# Substitutions in a nanobody against an HMA domain-containing protein

The target is an HMA domain-containing protein from Sphingobacteriaceae: MSDIIMQKFEHVLIFKTSIEDSNCKHKVARVLDQLGTIETWSVDLSDEDYVLRVVSSTLSSDDIMELVHGCGFECEILS

The starting nanobody, numbered sequentially along its chain: EVQLVESGGGLVQPGGSLRLSCTASGMISNIRVFGWYRQAPGNQRELAATIYSIGILTYADSVKGRFTISRDKNTVYLQMNSLKPEDTAVYYCHLVILRRGGTYENYWGQGTQVTVSS

The two are predicted to dock like this:
């Protein structure tokens, strides 16, 4: 079997949060946007769970929850 | 249970310095976030500076270069230099703990007043 360099797949991490409006999203952005280890992220402000999606190959769900709690918002894994 | 005790606030002239401290006591384990928020009259509480267990320090843009956050075990410090009247606020200690079983607990201090006035 040839030694194929497996391209790492990005990890999509999904959370239920209390990030309920644009002002809350802006507060979270000030933290998340400075992290080179986060590829992309978004919050669905129209979803009743205010779903946060984070793409990172290096950060864990616990790391993301830590960051969001540090911004003053609730955050739990969405399953 | 967890208690946070803040100290170091007070009245200072513009350009002065203060050092805040906050000590966490009680059932302290697995600290994930330790830092400071502030609230000026008529405003929402805002992040001033915080330390994340993953090694990241964050500062509000308005305090960068003037404030320095540091931590020694269960105590967090905020060195505030070149203070401006705009820094006048109640400063709240913030602690986030991850408990066994995956529950995050948020704790807030009672606040310490910082007043920058001539």

All structures and binding effects here are model predictions, and experiments might show something different.

## Trial 1: Y52F

Q: The binder's Tyr52, in CDR2, packs against the target's Val31, Glu66, Leu67 and Gly70. Is Y52F expected to keep, gain or lose binding?

A: It is likely to gain a great deal, and it becomes the working design. Phe52 touches the same residues. The tyrosine hydroxyl had no evident hydrogen bond to the target, so removing it probably spares the cost of burying a polar group in a largely nonpolar patch.

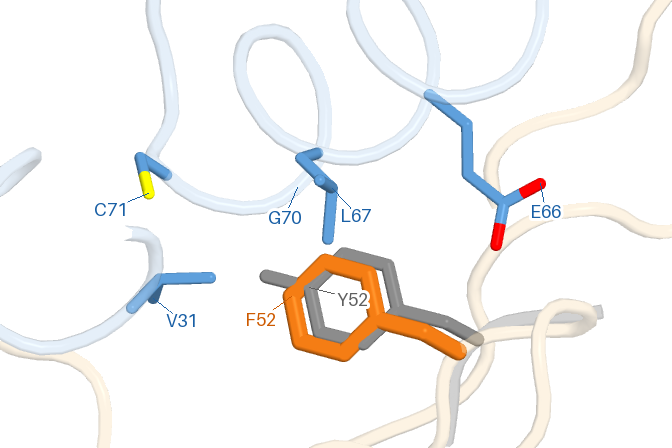
Y52F, with the old side chain in gray, the new one in orange and the target's Val31, Glu66, Leu67, Gly70 and Cys71 in blue. Each close-up shows one of several predicted models, with close polar atoms joined by dashes; a bond that most other predictions lack is treated as absent in the text.

## Trial 2: I54V and Y59L

Q: In CDR2, Ile54 rests on the target's Leu35, Asp63 and Leu67 and hydrogen-bonds to Glu66 through its backbone, while Tyr59 has no lasting contact. Is predicted binding worse or better with I54V and Y59L?

A: Better, and both are carried forward. Val54 gives up only Leu35, and Leu59 makes no lasting contact either. Elsewhere, the binder's Leu98 now meets the target's Asp62, and Tyr104 meets Glu66. The nanobody may be settling more closely, but neither substitution can be credited alone.

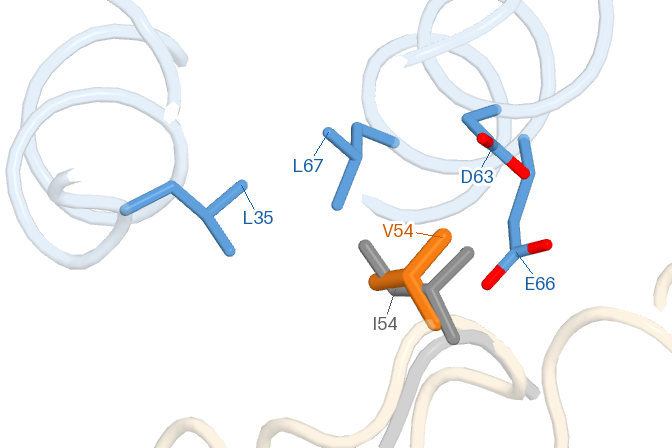
I54V beside the target's Leu35, Asp63, Glu66 and Leu67.

## Trial 3: R32H

Q: Arg32, in CDR1, forms salt bridges with the target's Asp63 and Glu66 and also lies against Glu66. After R32H, is the binder predicted to bind more or less avidly?

A: Far less avidly, it seems, so Arg32 stays. No reliable bound arrangement emerges. Histidine is shorter and mostly uncharged at neutral pH, which probably leaves it unable to bridge the acidic side chains.

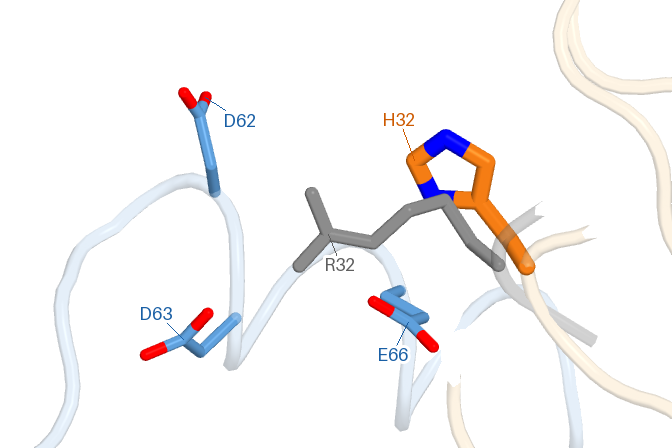
R32H near the target's Asp62, Asp63 and Glu66.

## Trial 4: Y104F

Q: Tyr104, in CDR3, hydrogen-bonds to the backbone of the target's Asp62 and lies against Met65, Glu66 and His69. How would you characterise the computed effect of Y104F?

A: Favourable: predicted binding improves, and Phe104 joins the working design. The hydrogen bond is gone, but the ring packs against Asp62 as well as Met65, Glu66 and His69. Ring packing appears to matter more here than the hydroxyl, whose bond may not have repaid the cost of shedding water.

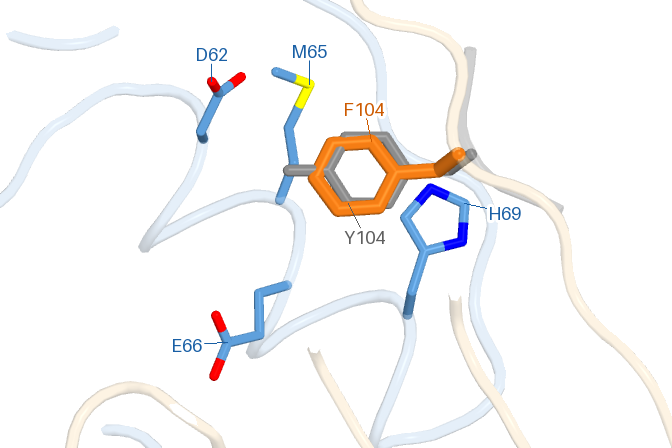
Y104F with the target's Asp62, Met65, Glu66 and His69.

## Trial 5: V96H

Q: Val96, in CDR3, sits against the target's His69. Before I put V96H on the order sheet, is it predicted to hurt binding?

A: Yes, severely, and Val96 is retained. The variant cannot be placed on the target with confidence. A larger, polar ring may not fit where the compact valine meets His69.

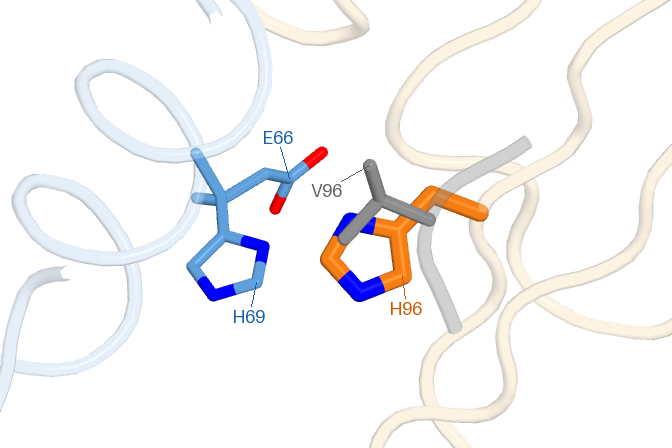
V96H beside the target's Glu66 and His69.

## Trial 6: R32G

Q: R32G removes the CDR1 side chain that pairs with the target's Asp63 and Glu66. Should we expect it to keep, gain or lose binding?

A: It is likely to lose heavily and is set aside. The modelled complex is uncertain. Glycine offers neither charge nor reach, and it may also loosen the loop.

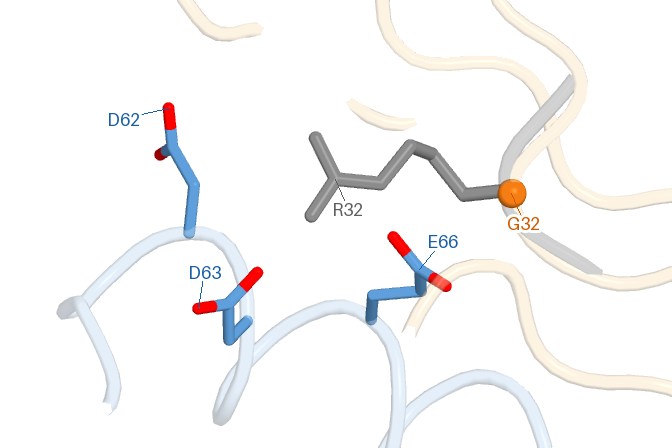
R32G near the target's Asp62, Asp63 and Glu66.

## Trial 7: F104L

Q: The binder's Phe104 covers the target's Asp62, Met65, Glu66 and His69. Is modelled binding worse or better with F104L?

A: Much worse, so Phe104 stays. No convincing complex is found. Leucine is hydrophobic too, which suggests that this stretch of helix needs the broad, flat face of a ring.

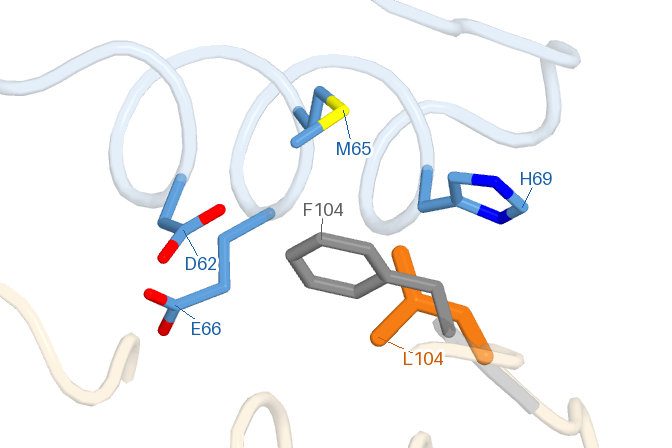
F104L against the target's Asp62, Met65, Glu66 and His69.

## Trial 8: V33E

Q: Val33, in CDR1, nestles against the target's Glu66 and Gly70. After V33E, does the model suggest more or less avid binding?

A: Far less avid, and the substitution is dropped. The nanobody finds no dependable position. Glutamate probably fits poorly in valine's small space, and it would bring a negative charge close to the target's Glu66.

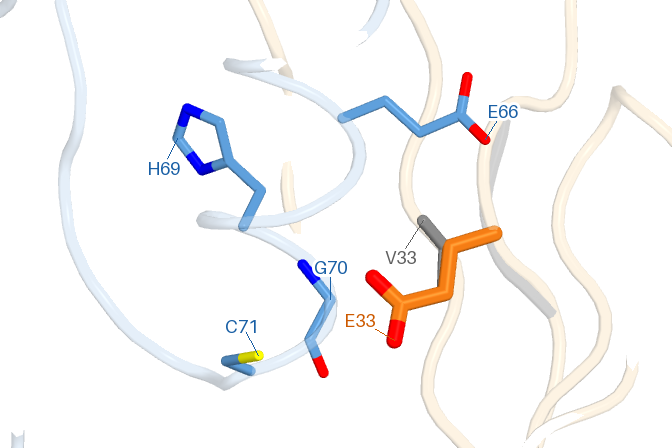
V33E, laid onto the earlier design's pose, with the target's Glu66, His69, Gly70 and Cys71.

## Trial 9: R32N and F104S

Q: The binder's Arg32 pairs with the target's Asp63 and Glu66, while Phe104 covers Asp62, Met65, Glu66 and His69. What is the predicted effect of R32N with F104S?

A: Strongly unfavourable, and neither is kept. There is no trustworthy pose to inspect. Asparagine lacks the charge and serine lacks the ring, so either could be responsible, and this trial cannot separate them.

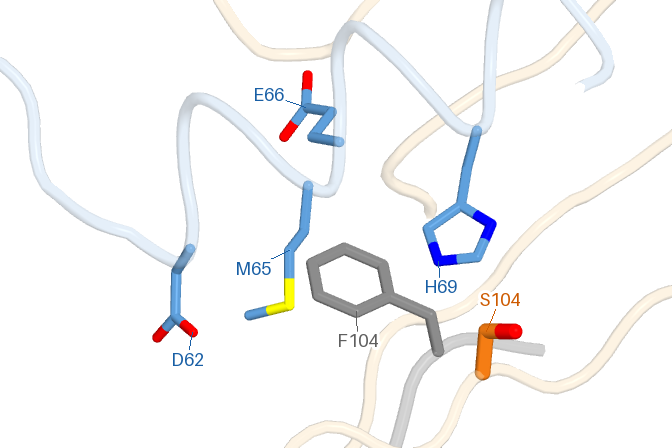
F104S with the target's Asp62, Met65, Glu66 and His69.

## Trial 10: V54K

Q: Val54, in CDR2, touches the target's Asp63 and Leu67, and its backbone bonds to Glu66. Before I order V54K, is it expected to hurt binding?

A: Yes, predicted binding suffers greatly, so Val54 remains. Lys54 only grazes Asp63, without a salt bridge, and loses both the Leu67 contact and the backbone bond. The binder's Ile56 and Leu57 also let go of the target's Gln34. Despite the nearby acids, this position seems to need a branched, nonpolar side chain to seat CDR2.

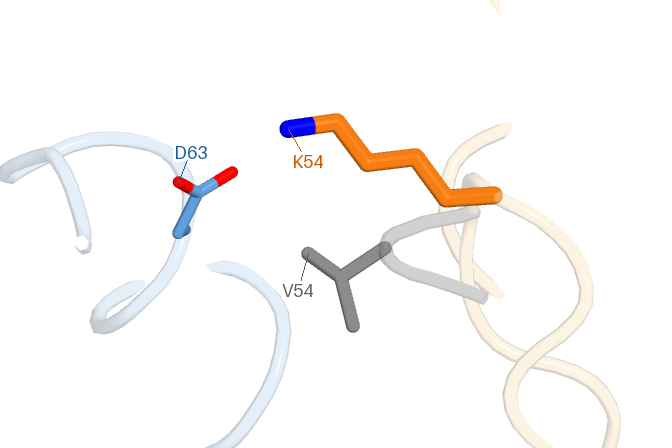
V54K beside the target's Asp63, with the old binder laid onto the new pose.

## Trial 11: I56A and T58R

Q: In CDR2, Ile56 leans on the target's Gln34 and Leu35, while Thr58 touches Val31 and hydrogen-bonds to Gln34. Is I56A with T58R expected to keep, gain or lose binding?

A: The pair is likely to lose a great deal and is not adopted. Ala56 merely brushes Leu35 and Leu67, and Arg58 keeps Val31 but loses the bond to Gln34. Both changes plausibly loosen the hold around Gln34, though their shares are unknown.

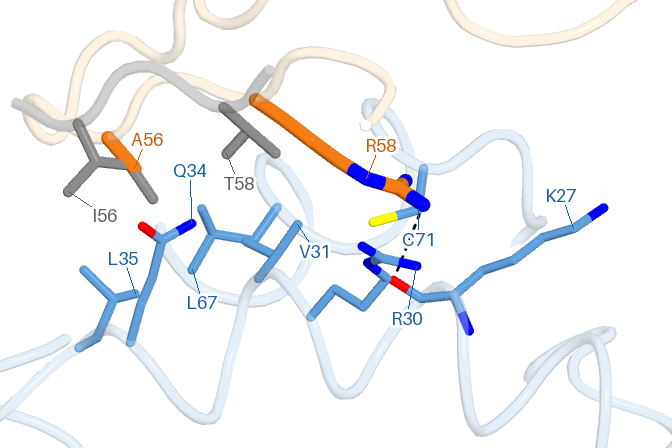
I56A and T58R near the target's Arg30, Val31, Gln34 and Leu35.

## Trial 12: I56H and L98F

Q: The binder's Ile56 contacts the target's Gln34 and Leu35, and Leu98, in CDR3, contacts Asp62. Is computed binding worse or better with I56H and L98F?

A: Far worse, and the working design is unchanged. His56 keeps only Leu35, while Phe98 still meets Asp62. The binder's Asn106 gains packing against His69, but Val54 loses Leu67, Leu57 loses its backbone bond to Gln34, and Thr58 loses Val31. The losses cluster in CDR2, although either new ring could have shifted the nanobody.

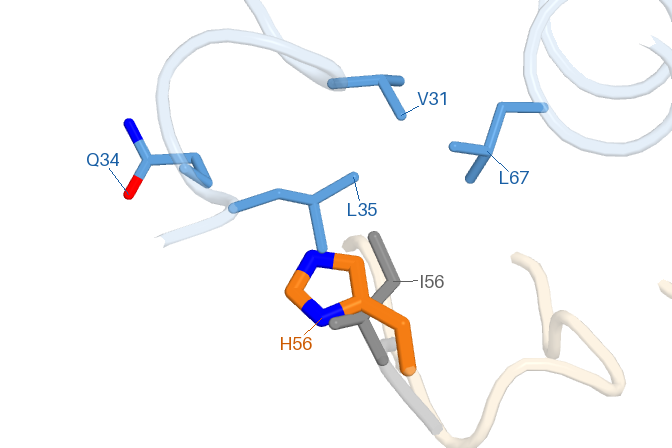
I56H with the target's Val31, Gln34, Leu35 and Leu67.

## Trial 13: F52M and L59Q

Q: In CDR2, Phe52 lies over the target's Val31, Glu66, Leu67 and Gly70, and Leu59 just brushes Arg30. After F52M and L59Q, is binding predicted to be more or less avid?

A: Much less avid, it seems, so neither is kept. Met52 misses Val31, and Gln59 has no lasting contact. The binder's framework Tyr37 loses its hydrogen bonds to the backbone of Gly70, Cys71 and Gly72. New contacts, from the binder's Val33 to His69, Leu47 to Cys71 and Thr50 to the Gly70 backbone, apparently do not compensate. Losing the ring is a plausible cause, but L59Q may contribute.

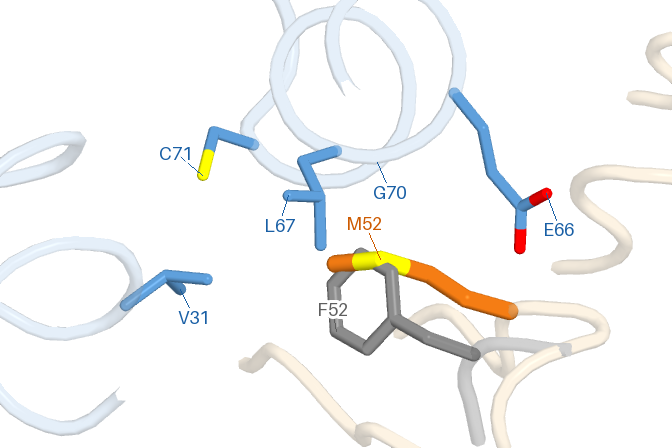
F52M with the target's Val31, Glu66, Leu67, Gly70 and Cys71.

## Trial 14: F104S

Q: The binder's Phe104 rests across the target's Asp62, Met65, Glu66 and His69. How would you characterise the modelled effect of F104S alone?

A: Highly unfavourable, and Phe104 stays. No credible complex forms, even with the binder's Arg32 intact, so this substitution would suffice to explain trial 9. Serine is presumably too small and polar to cover the surface.

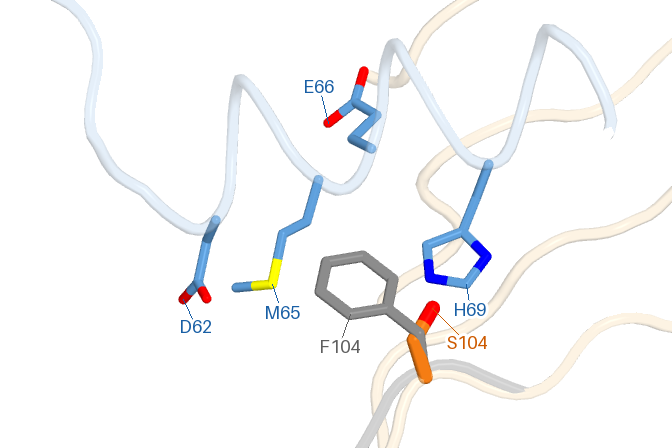
F104S, laid onto the earlier design's pose, with the target's Asp62, Met65, Glu66 and His69.

## Trial 15: V33I

Q: Val33, in CDR1, fits against the target's Glu66 and Gly70. Before V33I goes on the order sheet, is it predicted to hurt binding?

A: Yes, badly, so Val33 is retained. Ile33 only skims Glu66, His69 and Gly70, and the binder's Tyr37 loses its backbone partners at Gly70, Cys71 and Gly72. Even one extra carbon seems to prop the surfaces apart. Together with V33E, this points to a strict size limit.

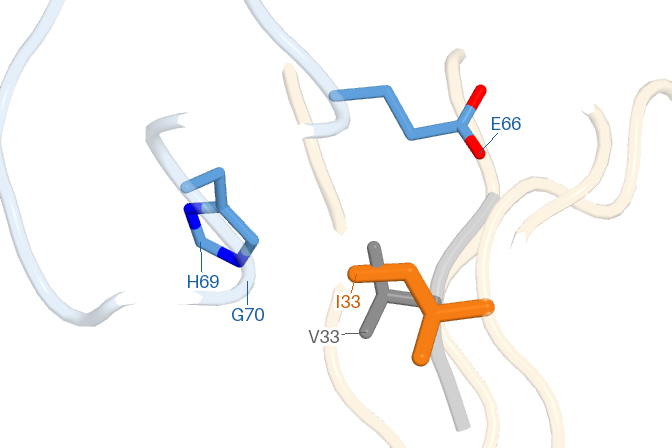
V33I beside the target's Glu66, His69 and Gly70.

## Trial 16: R32K and V96N

Q: The binder's Arg32 bridges the target's Asp63 and Glu66, and Val96 touches His69. Is R32K with V96N expected to keep, gain or lose binding?

A: It is likely to lose heavily, and both are discarded. The pose is too uncertain to interpret. Lysine keeps the charge but lacks arginine's forked hydrogen-bonding group, while asparagine makes a nonpolar contact polar. Whether lysine alone would be tolerated remains open.

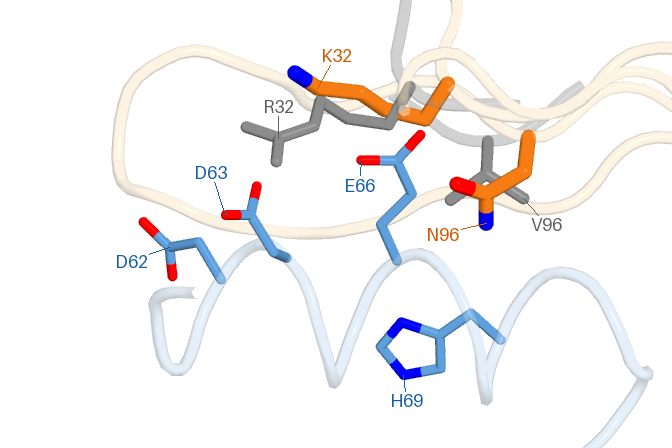
R32K and V96N near the target's Asp62, Asp63, Glu66 and His69.

## Trial 17: R32Y and F52W

Q: The binder's Arg32 pairs with the target's Asp63 and Glu66, and Phe52 covers Val31, Glu66, Leu67 and Gly70. Is predicted binding worse or better with R32Y and F52W?

A: Far worse, and neither is carried forward. No well-defined complex emerges. Tyrosine cannot form the salt bridges and tryptophan may crowd its site, but the charge loss alone could account for the result.

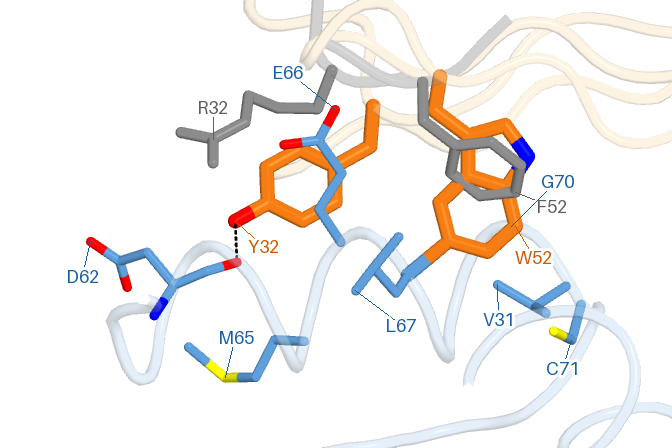
R32Y and F52W with the target's Val31, Asp62, Glu66, Leu67 and Gly70.

## Trial 18: F52L

Q: The binder's Phe52 spans the target's Val31, Glu66, Leu67 and Gly70. After F52L, is the nanobody predicted to bind more or less avidly?

A: Much less avidly, it seems, so Phe52 stays. The variant has no reliable placement. Leucine probably cannot fill the space or lie flat over Gly70 as a phenyl ring can.

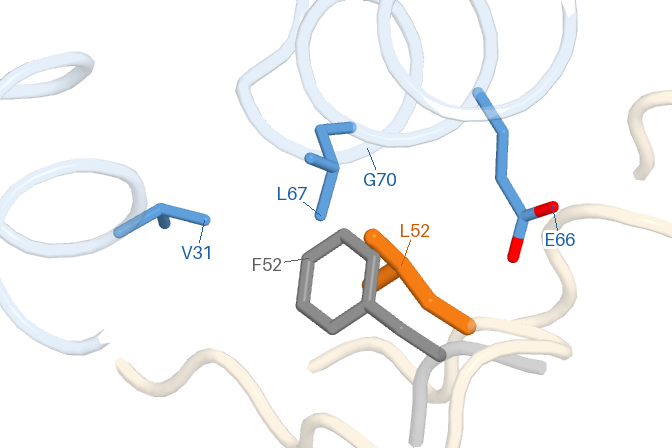
F52L with the target's Val31, Glu66, Leu67 and Gly70.

## What this target wants from a binder

The best design overall comes from trial 4 and carries Y52F, I54V, Y59L and Y104F. Its interface is modelled with confidence, and it is predicted to bind far better than the starting nanobody.

Its sequence: EVQLVESGGGLVQPGGSLRLSCTASGMISNIRVFGWYRQAPGNQRELAATIFSVGILTLADSVKGRFTISRDKNTVYLQMNSLKPEDTAVYYCHLVILRRGGTFENYWGQGTQVTVSS

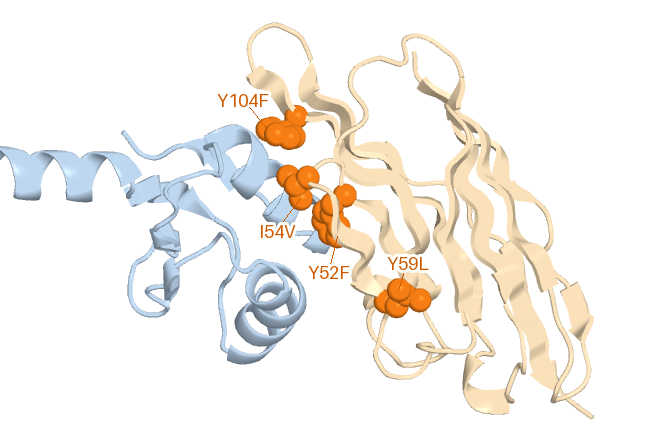
The final complex, with the target in pale blue, the binder in pale orange and the side chains that differ from the start as orange spheres.

The predictions favour a binder that fits closely along the target's helical stretch from Asp62 to Cys71 and reaches across to Val31, Gln34 and Leu35. Binder positions 52 and 104 do best with phenylalanine, which outperforms both tyrosine and leucine. Position 32 favours arginine, whose length and charge suit the target's Asp63 and Glu66.

Around these anchors, the predictions favour compact nonpolar side chains, with valine at binder positions 33, 54 and 96. Ile56 and Thr58 look worth keeping, though they were changed only in pairs. The binder's Tyr37, never substituted itself, loses its bonds to the target's backbone in some of the poorer variants.

The changes to avoid, on these predictions, are removing the charge at 32, giving up the ring at 52 or 104, adding even slight bulk at 33, placing lysine at 54, and putting a bulky polar side chain at 96.